# Refining a minibinder against elongation factor Ts

The target is bacterial elongation factor Ts, possibly a single domain of it.

Target sequence: MIKAELVKELRERTGSGIMDCKKALQETKGDLEKAIIYLRERGLAAAAKKAGRATKDGYIDAYIHAGGKLGVLIEVNCETDFVAKTDDYRHLCRELAMQVAAANPLYVERTDVPQERIDTEKSVLETQAKNEGKPDKVVEKIVTGRMEKFYQEICLMEQPYIREPDRIVKDLDQ

Starting minibinder: MKKYDLYIIKFDFEEGGPVKASILNPREATKNTIARIKDILEEAVEQGKITEKTMDEILEAIKSQ

Computed backbone of the complex, before any changes:
Amino acid sequence: MIKAELVKELRERTGSGIMDCKKALQETKGDLEKAIIYLRERGLAAAAKKAGRATKDGYIDAYIHAGGKLGVLIEVNCETDFVAKTDDYRHLCRELAMQVAAANPLYVERTDVPQERIDTEKSVLETQAKNEGKPDKVVEKIVTGRMEKFYQEICLMEQPYIREPDRIVKDLDQ
Amino acid sequence: MKKYDLYIIKFDFEEGGPVKASILNPREATKNTIARIKDILEEAVEQGKITEKTMDEILEAIKSQ
Repeated sequence: MIKAELVKELRERTGSGIMDCKKALQETKGDLEKAIIYLRERGLAAAAKKAGRATKDGYIDAYIHAGGKLGVLIEVNCETDFVAKTDDYRHLCRELAMQVAAANPLYVERTDVPQERIDTEKSVLETQAKNEGKPDKVVEKIVTGRMEKFYQEICLMEQPYIREPDRIVKDLDQ
Repeated sequence: MKKYDLYIIKFDFEEGGPVKASILNPREATKNTIARIKDILEEAVEQGKITEKTMDEILEAIKSQ
């Protein structure tokens, strides 16, 4: 006897008709994962029902590092017809998650950095430039340039892309 | 990347310790986003990548942000 809860779950994950889901569960003795494969082999289910959830609400994915000590969950939302290319979304989500895991940004964009953090970093860089013996008249220009590197380190969108460091993360959708 | 609205959570979990979650951008997760995250975490539990306890801790850390 196949429980209605399993049929509902299979239908939600595959988009298949109720009778097809019941047959698949019967043939696989209630094994949900095998039932999904059964339906896919017969052309009755899309390869990834969760990819079909990448509609107007966007697409969400996770990278969980081997060893289970680190993970990144990411949702990418898009308001254009570009959303219809679910594979492009999945790829983008995966690459952004890997970037966050590998390069450890603290913020998405520089506008997300709290003013207190900005002020603290500027003060540190000013002290460092003066300790290096830089003339006072150039310290401000040096700090401005070093602040740009600070943003490029901590802001995801400004980081060099880990797979191709000549590219910047914000340009990956091009 | 301005045509995309991003919501990003990084989490670190150590053996025996609580989960630490960091949200990289300031927007709050919607109920729909939280439901989708739960689906992903449940799949990770089924795959043996995390435990049910770890999943519950991640979800709680997200709600506490």

Every structure and outcome here comes from a model's prediction, and none from an experiment.

## Y7->L/I62->M

This candidate is expected to reduce affinity and is dropped. Binder Y7, in the first strand, forms a backbone hydrogen bond with target E75, while binder I62 has no stable contact. The new complex cannot be modelled reliably, so the cause is unclear.

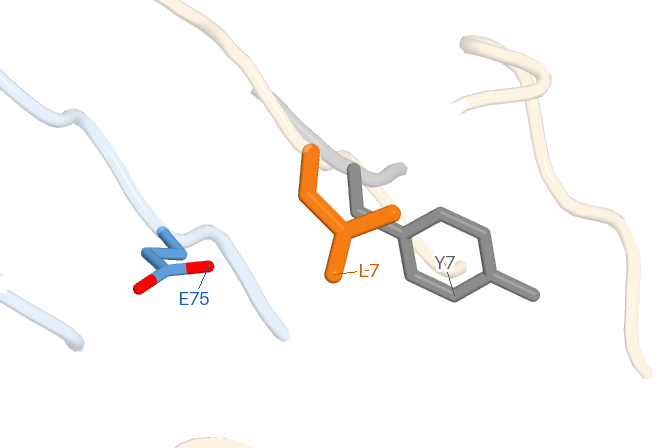
Y7->L near target E75, with the old side chain gray, the new one orange and the target blue. Each close-up shows one of several predicted models, with close polar atoms joined by dashes; the text counts only contacts that most of the models share.

## L6->K/F11->M

Predicted affinity falls, and the starting design stays. In the first strand, binder L6 rests against target V76 and L96, and binder F11 against target G71 and L73. A charged lysine plausibly suits that nonpolar surface poorly, but no dependable pose confirms this.

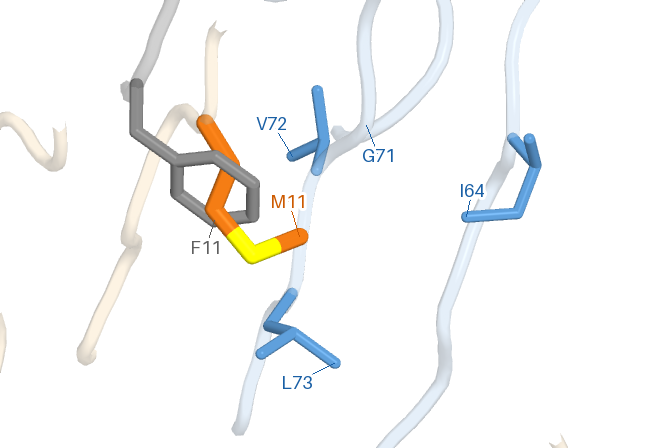
F11->M near target I64, G71, V72 and L73.

## M1->L/L6->Y/K10->N/K49->L

These replacements are expected to reduce affinity. They disturb three anchors: binder M1 against target M157 and L172, binder L6 against target V76, and binder K10, which hydrogen-bonds to target N104. Binder K49 only grazes the target. With the new pose uncertain, none can be singled out.

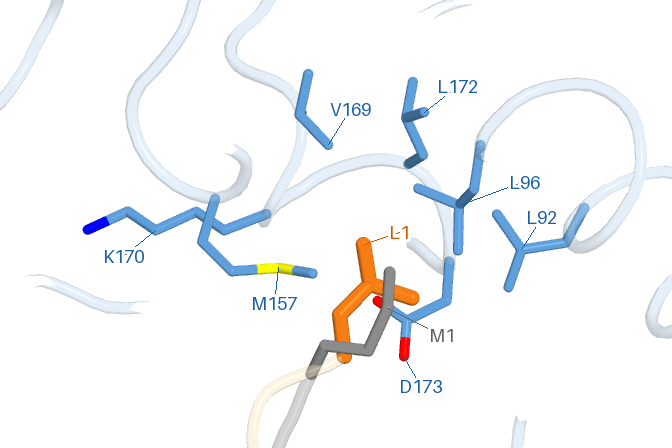
M1->L near target L92, M157, K170 and L172.

## R27->S/E46->K

The prediction is for weaker binding. Binder loop residue R27 forms a salt bridge with target E75, which serine cannot do, while binder E46 has no lasting contact. Losing the charge pair may matter, though the candidate has no trustworthy pose.

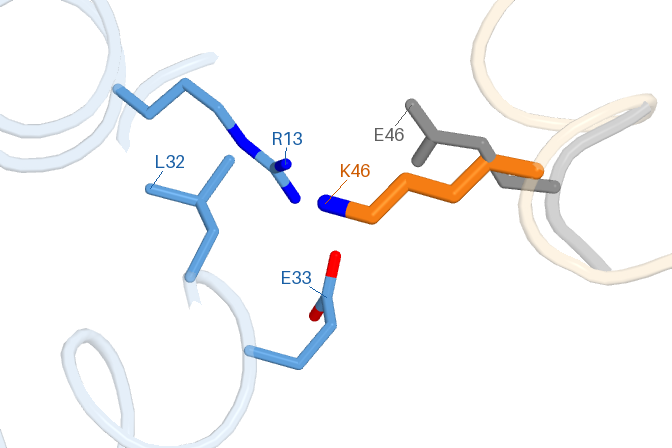
E46->K, overlaid on the earlier design's pose, near target R13, L32 and E33.

## L6->M/I9->V

This pair is expected to enhance affinity and becomes the running best. Binder M6 keeps leucine's contacts with target V76 and L96 and also reaches target M157. Binder V9 preserves the backbone hydrogen bond to target L73. Methionine's longer, flexible chain may fill the nonpolar patch better, although the two replacements are not tested separately.

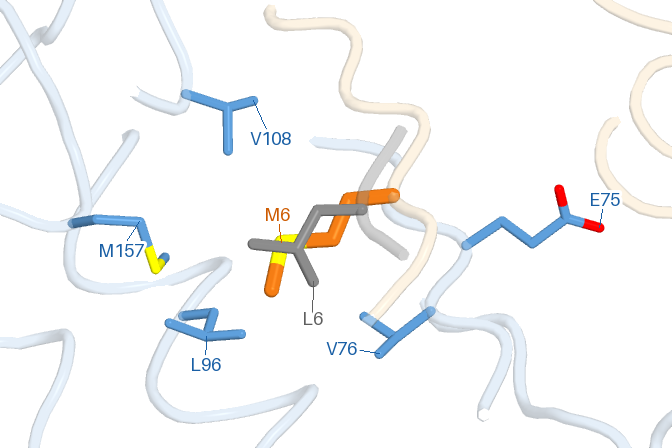
L6->M near target V76, L96 and M157.

## L24->A/E46->K

Reduced affinity is expected, so the running best stands. Binder L24, in the second strand, covers target V100, P105 and Y107. Alanine keeps only Y107 of these, and its backbone hydrogen bond moves from target V108 to L106. Binder position 46 loses a faint contact with target I18 and M19. Either replacement could be responsible.

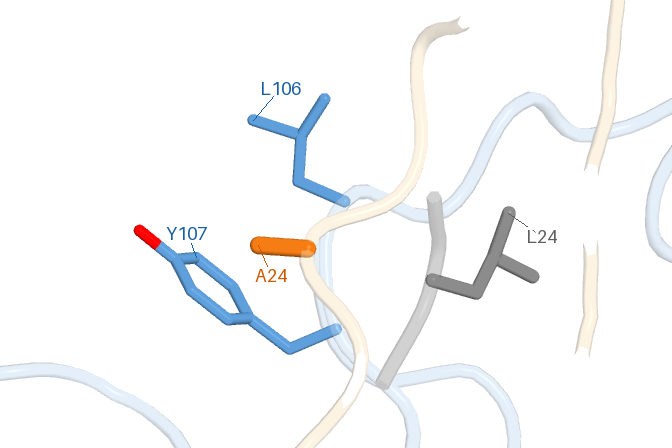
L24->A near target L106 and Y107, with the old binder overlaid on the new pose.

## Y4->M

Predicted affinity is essentially unchanged, and tyrosine stays. In the first strand, binder Y4 lies against target V76, C78, Y89 and L92 and hydrogen-bonds to target D173. Methionine retains only V76, but binder M1 now reaches target L92, which may partly compensate.

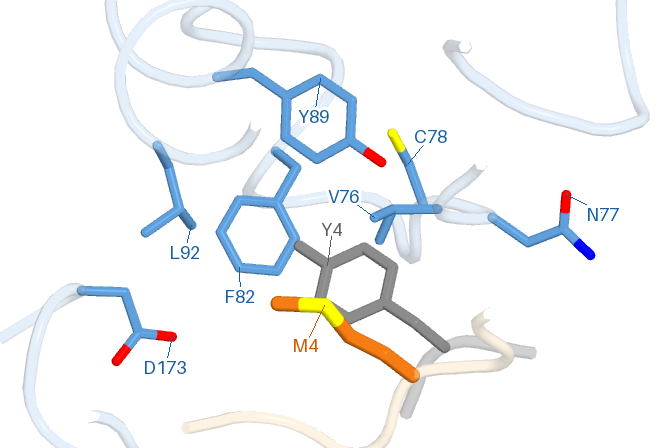
Y4->M near target V76, C78, Y89, L92 and D173.

## K10->A/I37->L/E42->M/K49->M

Together these are expected to reduce affinity. Binder K10 lays its carbon chain along target L70, V72 and V100 and hydrogen-bonds to target N104, whereas alanine hardly reaches the surface. Binder L37 still meets target L73, binder M42 makes no stable contact, and binder M49 gains target A66. The shortened side chain at position 10 is the likeliest cause, though it is not isolated.

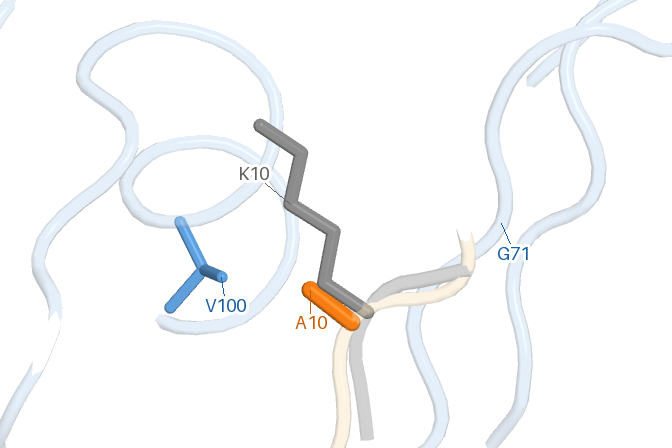
K10->A near target G71 and V100, with the old binder overlaid on the new pose.

## Y4->L/F11->M

The model predicts lower affinity, and neither replacement is kept. Binder L4 holds target V76 and C78 but gives up target Y89, L92 and the hydrogen bond to D173. Binder M11 retains phenylalanine's contacts and adds target V72. Position 4 loses more, yet methionine there also sheds contacts and is tolerated, so the explanation is incomplete.

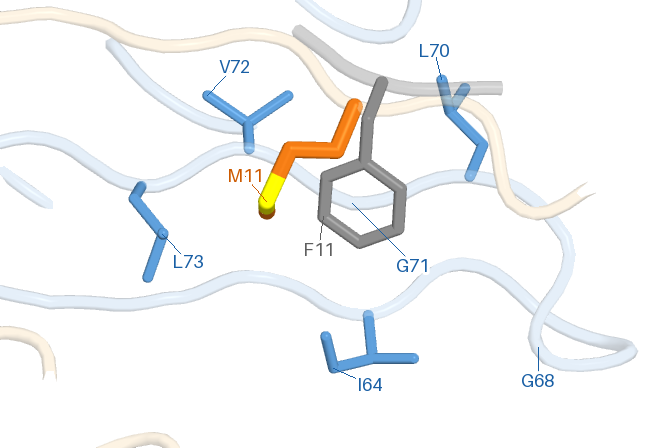
F11->M near target G71, V72 and L73.

## L24->I/E42->T

Affinity is expected to hold level, leaving the running best in place. Binder I24 touches only target Y107, without leucine's contacts to target V100 and P105. Binder position 42 has no stable contact before or after. Leucine's broader coverage appears dispensable.

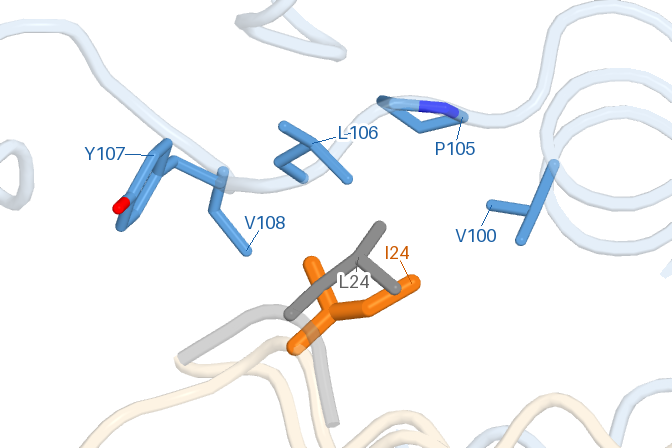
L24->I near target V100, P105 and Y107.

## L24->R

This replacement is predicted to be about neutral and is not adopted. Binder R24 merely brushes target L106, Y107 and V108. Tolerance of a charged residue with so little contact suggests that lost packing alone does not explain the earlier alanine candidate.

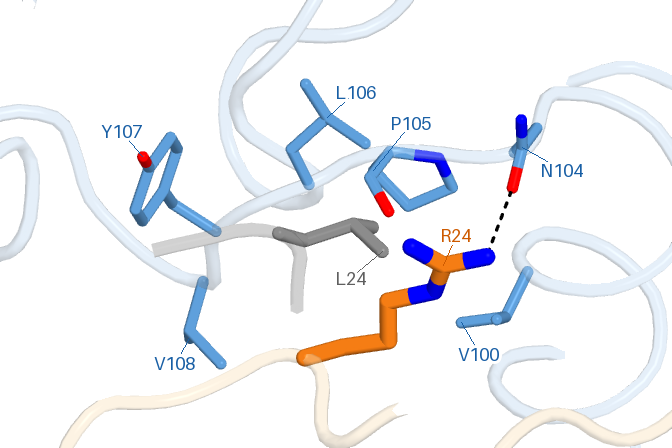
L24->R near target L106, Y107 and V108.

## K3->S/F11->M/I40->M/A44->V

Little change in affinity is expected, and the running best remains. Binder S3 gains target V108 and E109, and binder M11 adds target V72. In the first helix, binder M40 extends from target A62 to I60 and D61, while binder V44 remains marginal. Binder Y4 loses target Y89 and L92, perhaps offsetting those gains.

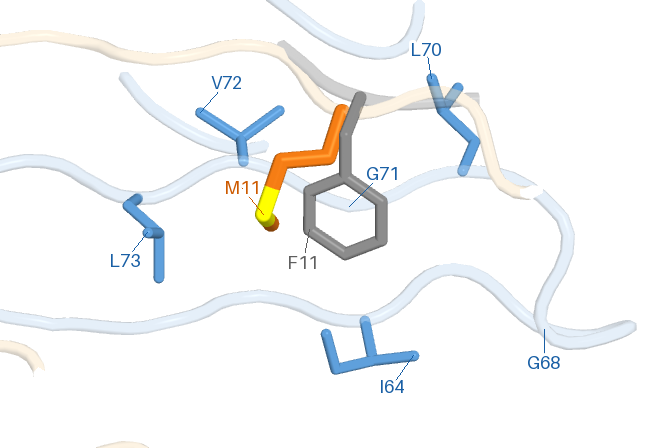
F11->M near target I64, G71, V72 and L73.

## R27->L/E52->Q

This candidate is expected to reduce affinity. Binder L27 loses arginine's salt bridge to target E75 and finds nothing in its place. Binder position 52 has no stable contact with either side chain. Both candidates lacking R27 fare worse, which points to the charge pair, although each carries a second replacement.

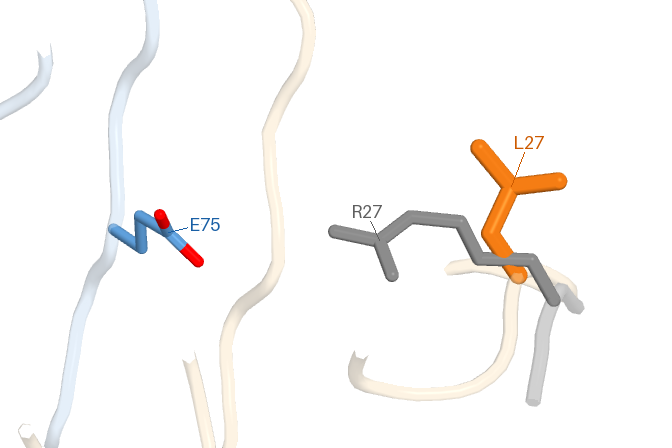
R27->L near target E75.

## P26->H/T33->H

Weaker binding is predicted, and the pair is set aside. Binder loop residue P26 touches target D112, and binder T33, in the first helix, hydrogen-bonds to target E75. A bulky histidine might crowd that glutamate, but the new pose is too uncertain to tell.

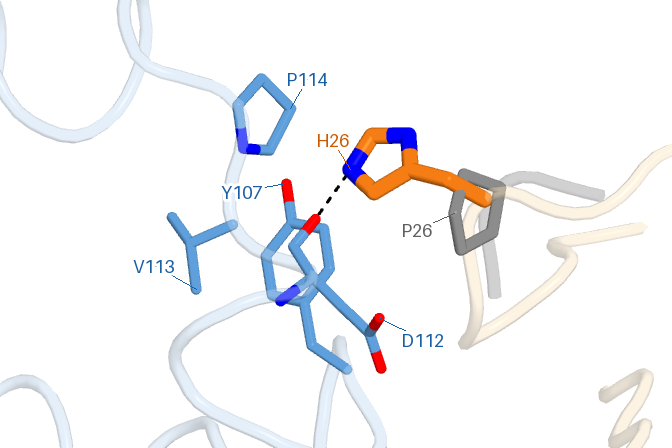
P26->H near target Y107 and D112.

## K10->R

Arginine is expected to enhance affinity, giving a new running best. Binder R10 keeps lysine's packing against target L70, V72 and V100 and its hydrogen bond to target N104. It adds hydrogen bonds to the backbone of target V100 and A101. As the only replacement, it earns the credit, probably because its guanidinium group can donate to several oxygens at once.

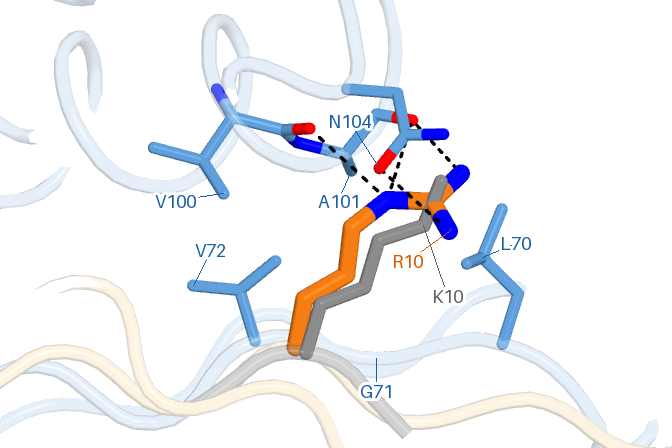
K10->R near target V72, V100, A101 and N104.

## D5->K/M55->K

Predicted affinity rises, and both lysines are carried forward. In the first strand, binder K5 keeps the backbone hydrogen bond to target N77 but loses aspartate's additional one. Binder position 55, in the second helix, makes no stable contact. Elsewhere, binder F13, N25 and I37 gain target G68, V108 and L73, respectively. Positive charge might suit nearby target E79, but the direct contacts do not explain the improvement.

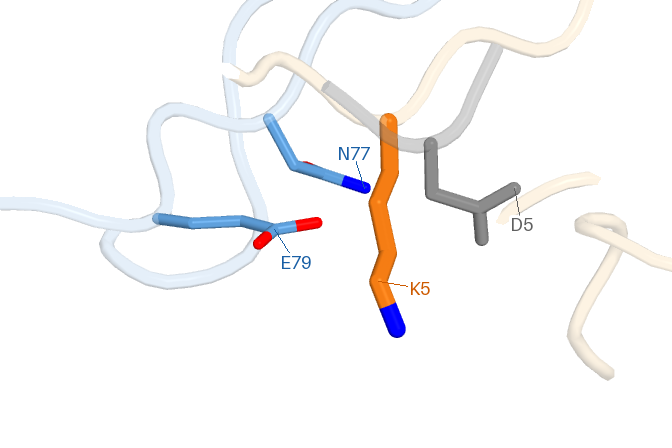
D5->K near target N77 and E79.

## F13->L/P26->N/Q47->F/K49->H

These replacements are expected to enhance affinity, and all enter the running best. Binder L13 keeps the backbone hydrogen bond to target K69 but loses target G68. Binder N26 meets target V108 and hydrogen-bonds to target E109, where the running best's proline has no stable contact. Binder F47 only skims target A47, and binder H49 touches target I64 more lightly than lysine does. Asparagine's hydrogen bond is a plausible contributor, but the credit belongs to the group.

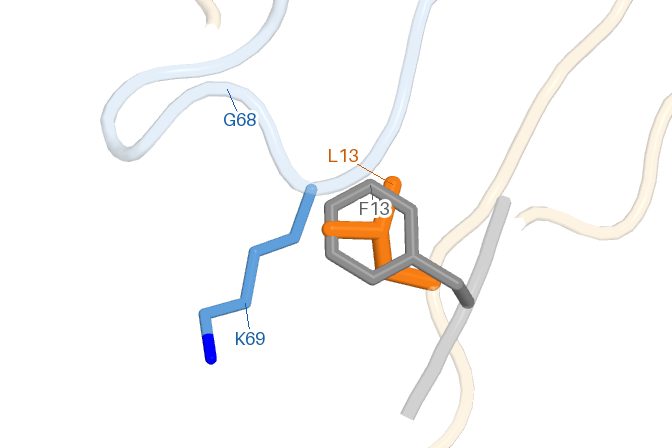
F13->L near target G68 and K69, with the old binder overlaid on the new pose.

## F47->Y

No appreciable change in affinity is predicted, so phenylalanine stays. Binder Y47, in the first helix, sits more firmly against target A47, but its hydroxyl finds no hydrogen-bond partner on the target.

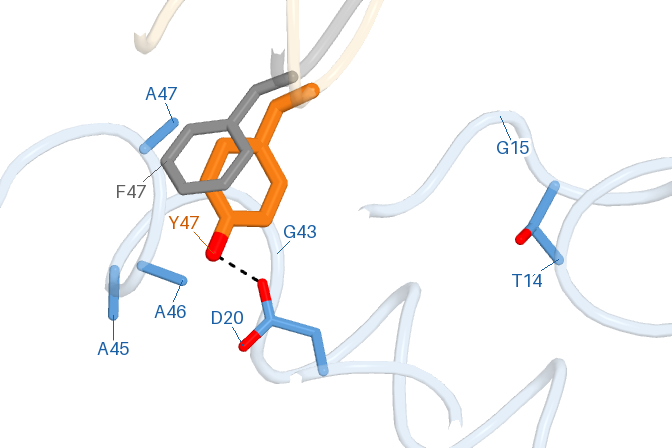
F47->Y near target A47.

## The final design

The best design overall carries D5->K/L6->M/I9->V/K10->R/F13->L/P26->N/Q47->F/K49->H/M55->K. It is predicted to bind far better than the starting design, with a confidently modelled interface.

Final sequence: MKKYKMYIVRFDLEEGGPVKASILNNREATKNTIARIKDILEEAVEFGHITEKTKDEILEAIKSQ

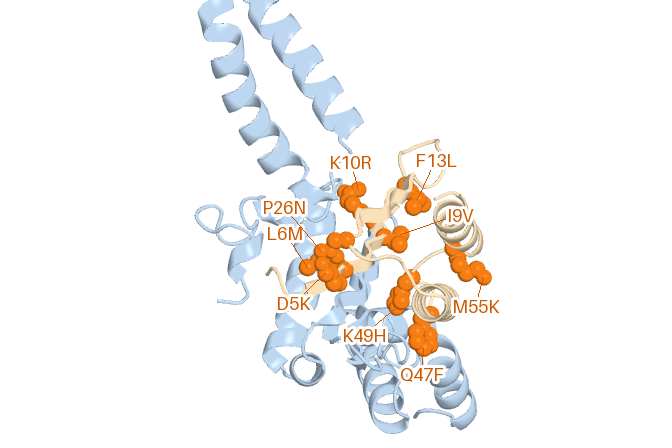
The final complex, with the target pale blue, the binder pale orange and the changed side chains as orange spheres.

## What this target wants

The predictions favor a binder strand whose backbone pairs with target G71, L73, E75 and N77. Along it, they favor methionine at binder position 6 for the nonpolar patch of target V76, L96 and M157, and arginine at position 10 for target N104 and the backbone of V100 and A101. Binder M1, Y4, I8 and F11 supply further packing, with methionine tolerated at position 4.

Around target E75, the models favor keeping binder R27, T33 and R36 as charged or hydrogen-bonding partners. Asparagine at binder position 26 appears to suit target E109, while position 24 accepts isoleucine or arginine without predicted gain.

The predictions discourage lysine or tyrosine at binder position 6, short side chains at position 10, and removing the positive charge at position 27, although each of these is seen only alongside other replacements.